# Mutations at the interface of a nanobody and a LexA family regulator

The target was a LexA family transcriptional regulator from an unclassified Flavobacterium.

Target sequence: MQDKNIQNATDVIARLKEVLKIRKDIQLAEFLNVRPNTISTWKKRNTLDYDALIRICDLYELDLNEILLGKNRMAGLSSETPLLKREVLFQYTAGTDRGALMEGTTRYNFPFISTEQSMAFQVVGNNMFPVIEENTFVICEKTFLYDVRENWLVVVVSKQKGMFVNRIAGNPGHMGELVLTNENKRYNDIRLLFTEIDEIWRIIGILSYDIRSEEQVSDTAPSQQTLADVK

Starting nanobody, numbered sequentially along the chain: QVQLVESGGGLVQAGDSLRLSCAASGRTSSIDYMGWFRQAPGKERERVASINWSSGSTDYADSVKGRFTISRDNAKRTLYLQMNTLKPEDTAVYYCAAFEPPYGFYWGQGTQVTVSS

All structures and outcomes were computed rather than measured in an assay.

## CDR3 at target Phe90 and Tyr187

The first design, Phe105Tyr in the nanobody's CDR3, showed a decline in predicted affinity from the starting sequence. Phe105 had rested against target Phe90, Ala94 and Gly162, with a main-chain hydrogen bond to Lys161. The mutant could not be placed reliably, but the added hydroxyl may have been unwelcome among these largely nonpolar neighbours.

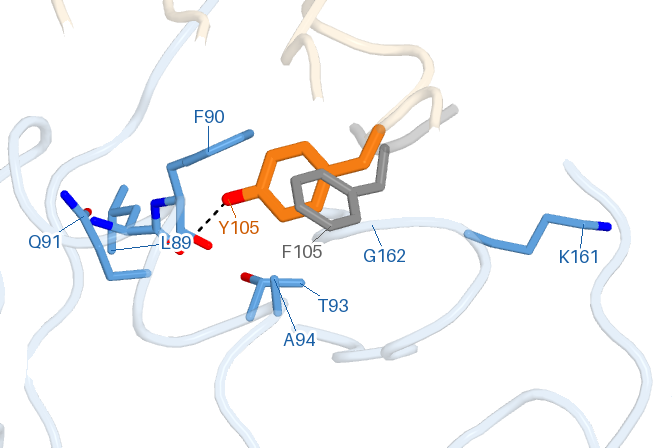
Phe105Tyr near target Phe90, Ala94, Lys161 and Gly162, with the old side chain in gray, the new one in orange and target residues in blue. Each close-up shows one of several predicted models, with close polar atoms joined by dashes; the description keeps to bonds found in a majority of the models.

Once Pro102Arg was in the starting sequence, predicted affinity was lower. The proline had lain against target Asn127 and Tyr187, both in loops, and no dependable binding geometry emerged with arginine. A long, charged side chain may have fitted this spot less well than a compact one.

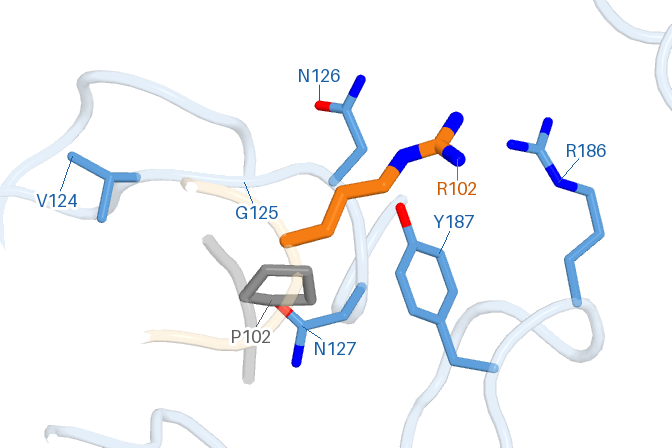
Pro102Arg with target Val124, Asn127, Arg186 and Tyr187.

With Phe99Tyr, modelled binding went up, and this design became the running best. Phe99 had touched target Phe90 and Val124, whereas tyrosine kept only Phe90, and nanobody Tyr103 lost its contact with target Ile190. The mutation preserved an aromatic ring beside Phe90 and added a hydroxyl, but the contacts did not explain the gain.

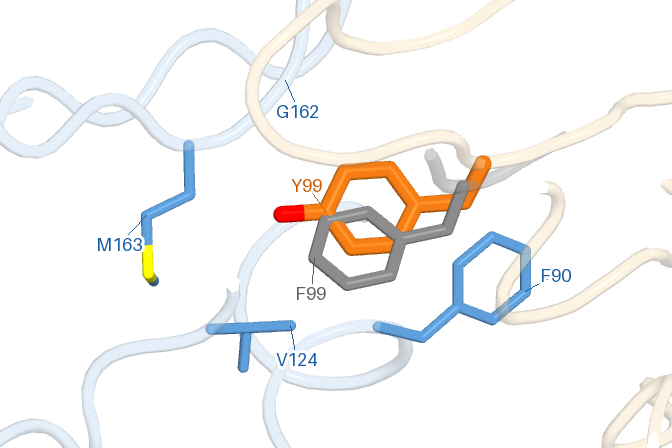
Phe99Tyr with target Phe90, Val124, Gly162 and Met163.

As a result of Phe105Tyr, now made alongside Tyr99, predicted affinity decreased. Both rings met target Phe90, Thr93, Lys161 and Gly162, and the main-chain bond to Lys161 persisted. Nanobody Asp32 even gained a contact with target Val124, and Tyr99 a hydrogen bond to the backbone of target Met163. These changes did not account for the decline, which may have reflected the cost of accommodating a hydroxyl at position 105.

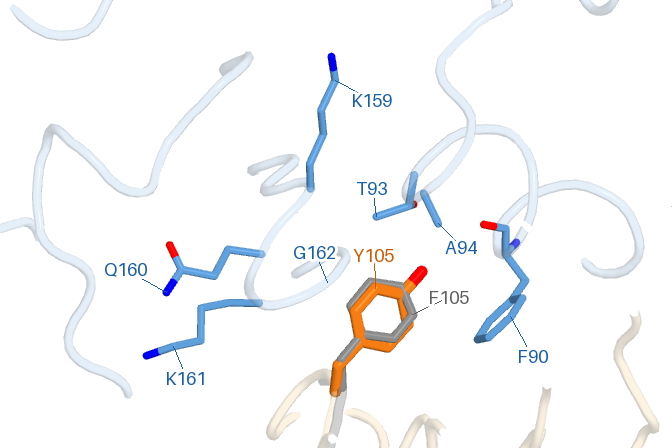
Phe105Tyr with target Phe90, Thr93, Lys161 and Gly162.

The Phe105Ser mutant looked like a large step backward in the predictions, and Phe105 was retained. The model gave no trustworthy arrangement of the complex. Small, polar serine presumably could not replace the hydrophobic surface that the ring had presented to target Phe90 and its neighbours.

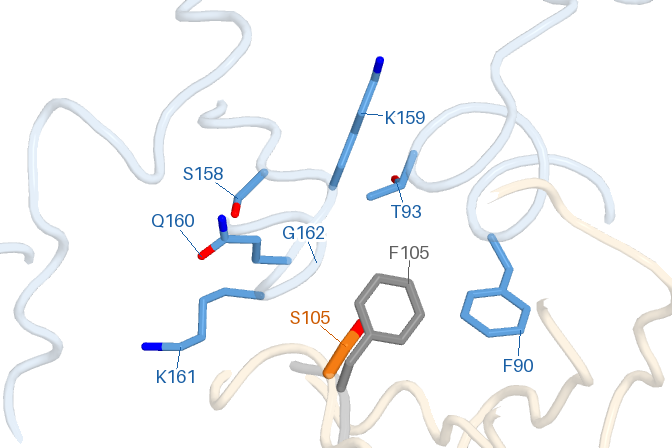
Phe105Ser with target Phe90, Thr93 and Ser158 through Gly162.

## CDR1 against the target helix

Tyr33His brought a large improvement in predicted affinity over the running best and was carried forward with Tyr99. Tyr33 had leaned on target Phe90 and hydrogen-bonded to the backbone of Glu87; histidine kept only the Phe90 contact. Elsewhere, nanobody Tyr99 gained a hydrogen bond to the backbone of target Met163, while nanobody Arg47 lost touch with target Gln91. The smaller ring may have let the surrounding interface settle more favorably.

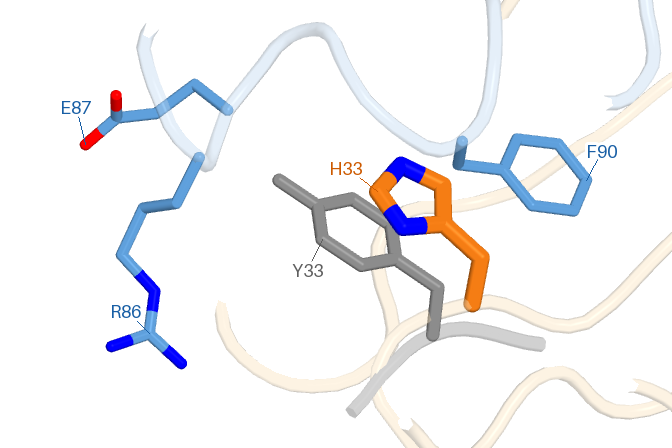
Tyr33His with target Arg86, Glu87 and Phe90.

Once His33Leu was introduced, expected affinity was much lower, so His33 stayed. Leucine still touched target Phe90, leaving no obvious explanation in the contacts. Taken together, the three residues suggested a preference for a small, flat, polar ring over either a larger ring or a branched aliphatic group.

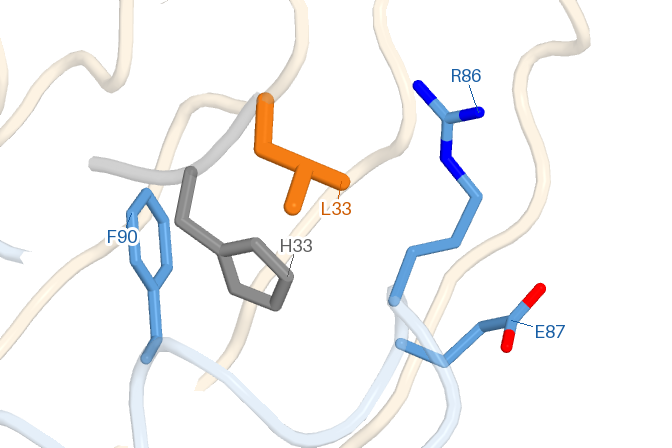
His33Leu with target Arg86, Glu87 and Phe90.

## The flanks at target Asn127 and Arg86

With Pro102Asn, computed binding stayed about the same, and the running best kept its proline. Asparagine preserved the contacts with target Asn127 and Tyr187 and added a hydrogen bond to the backbone of Val124. That bond may have been offset by the cost of dehydrating an amide or by the loss of proline's rigidity. Unlike arginine, this compact, neutral replacement was tolerated.

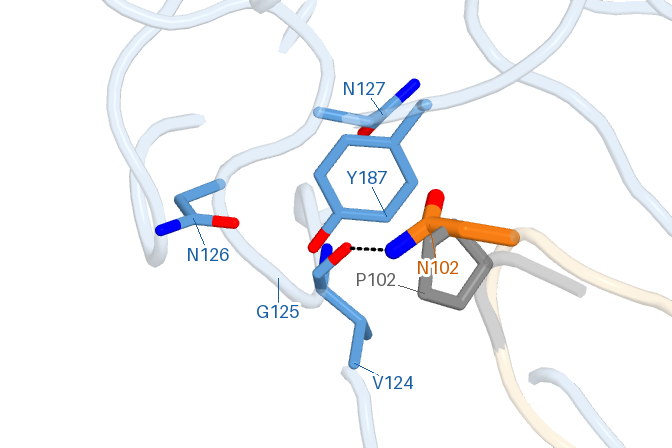
Pro102Asn with target Val124, Asn127 and Tyr187.

As a result of Asp32His, predicted affinity decreased. Asp32 had only grazed target Arg86 and Phe90 in the running best, although it had formed a salt bridge with Arg86 in the starting complex. Histidine lay against Arg86, and nanobody Tyr99 lost its bond to target Met163. Removing a negative charge near the arginine probably cost more than the closer packing returned.

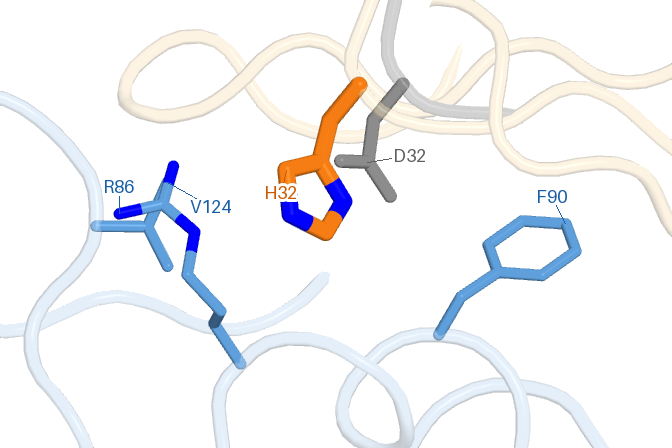
Asp32His with target Arg86, Phe90 and Val124.

## CDR3 between the target helix and strand

The Gly104Ile mutant appeared to be a major setback for modelled binding. Gly104 had made only glancing contact with target Lys161, Gly162 and Phe164, and the mutant's position on the target was uncertain. A bulky, branched side chain may have crowded this strand, or the loop may have needed a backbone conformation that favors glycine.

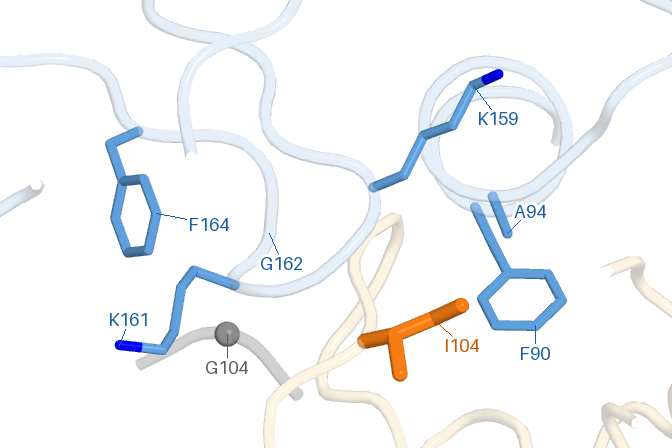
Gly104Ile laid onto the earlier design's pose, with target Phe90, Lys161, Gly162 and Phe164.

Tyr99His produced a steep decline from the running best in predicted affinity. Tyrosine had linked target Phe90 to the backbone of Met163, whereas histidine yielded no reliable complex. Because phenylalanine had also supported an interface here without a hydroxyl, the loss of the larger, more hydrophobic ring was a plausible cause.

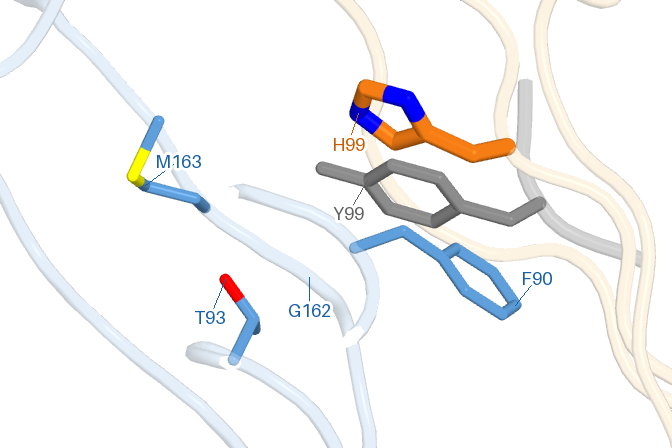
Tyr99His with target Phe90, Thr93, Gly162 and Met163.

Once Phe105Leu was in place, predicted affinity was higher, and the mutation joined His33 and Tyr99 in the running best. Leucine retained the packing against target Phe90 and Ala94 and the main-chain bond to Lys161, but gave up the packing against Thr93, Lys159, Lys161 and Gly162. Nanobody Arg47, Ala97 and Tyr99 gained contacts with target Gln91, Phe90 and Leu89, respectively, while Tyr99 and Trp107 lost their hydrogen bonds to the target backbone at Met163 and Gln160. A smaller side chain that remained hydrophobic may have let the nanobody sit more snugly against the helix.

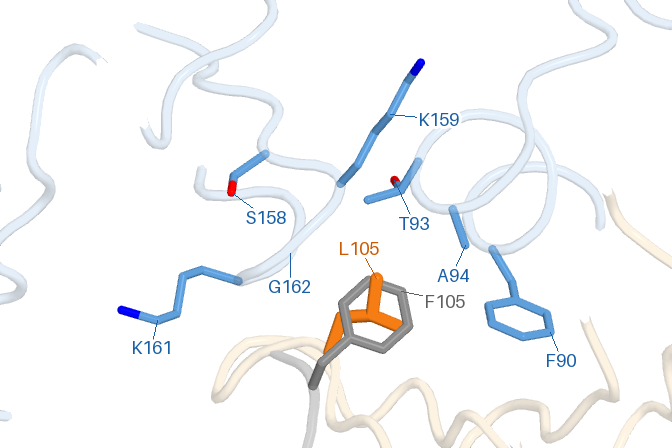
Phe105Leu with target Phe90, Thr93, Ala94 and Lys161.

With Leu105Asp, modelled binding went down sharply, and leucine was kept. No credible binding mode was found for the mutant. Placing a carboxylate where leucine had met target Phe90 and Ala94 was likely costly, consistent with the declines predicted for serine and tyrosine.

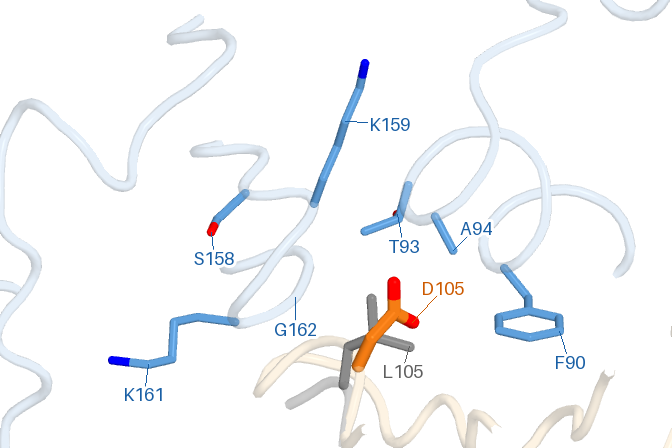
Leu105Asp laid onto the earlier design's pose, with target Phe90, Ala94, Lys159 and Lys161.

## CDR2 beside target Gln91

As a result of Asp59Leu, computed affinity decreased greatly, and the mutation was not retained. Asp59 had only brushed target Gln91, and leucine made no consistent contact with the target. So small a change in contacts did not explain so large an effect, although the aspartate may have helped organize the nanobody's own binding surface.

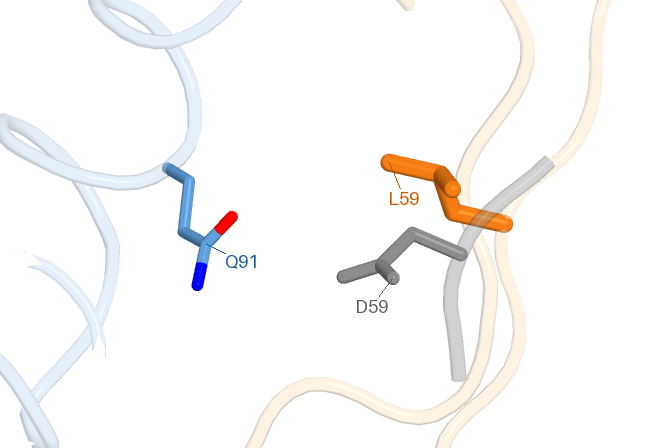
Asp59Leu with target Gln91.

## The interface as a whole

The best design overall carried Tyr33His/Phe99Tyr/Phe105Leu. Its interface was modelled with confidence, and its predicted binding was far better than that of the starting nanobody.

Final sequence: QVQLVESGGGLVQAGDSLRLSCAASGRTSSIDHMGWFRQAPGKERERVASINWSSGSTDYADSVKGRFTISRDNAKRTLYLQMNTLKPEDTAVYYCAAYEPPYGLYWGQGTQVTVSS

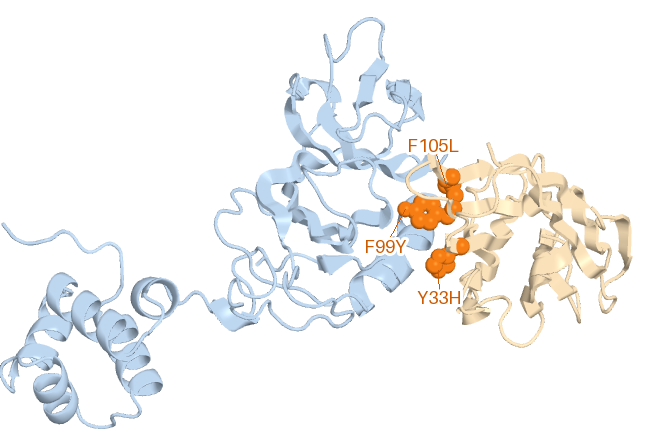
The whole final complex, with the target in pale blue, the nanobody in pale orange and the side chains of Tyr33His/Phe99Tyr/Phe105Leu as orange spheres.

The predictions favored a binder that surrounded target Phe90, here with His33, Phe37, Ser50, Ala97, Tyr99 and Leu105. Fit appeared to matter more than bulk: the preferred residues were a compact histidine ring at 33, a large aromatic tyrosine at 99 and a medium-sized, hydrophobic leucine at 105. Around this core, nanobody Leu105, Trp107 and Arg45 hydrogen-bonded to target Lys161, Lys159 and Thr96, respectively, and nanobody Asp32 formed a salt bridge with target Arg86. The CDR3 stretch from Pro101 to Tyr103 covered target Val124, Gly125, Asn127 and Tyr187.

The predictions also favored keeping aspartate at nanobody positions 32 and 59, glycine at 104, and a compact, neutral residue such as proline or asparagine at 102. They disfavored hydroxyl-bearing or acidic side chains at 105, arginine at 102, histidine at 32 or 99, and branched hydrophobic residues at 33, 59 or 104, even where the original residue had scarcely reached the target.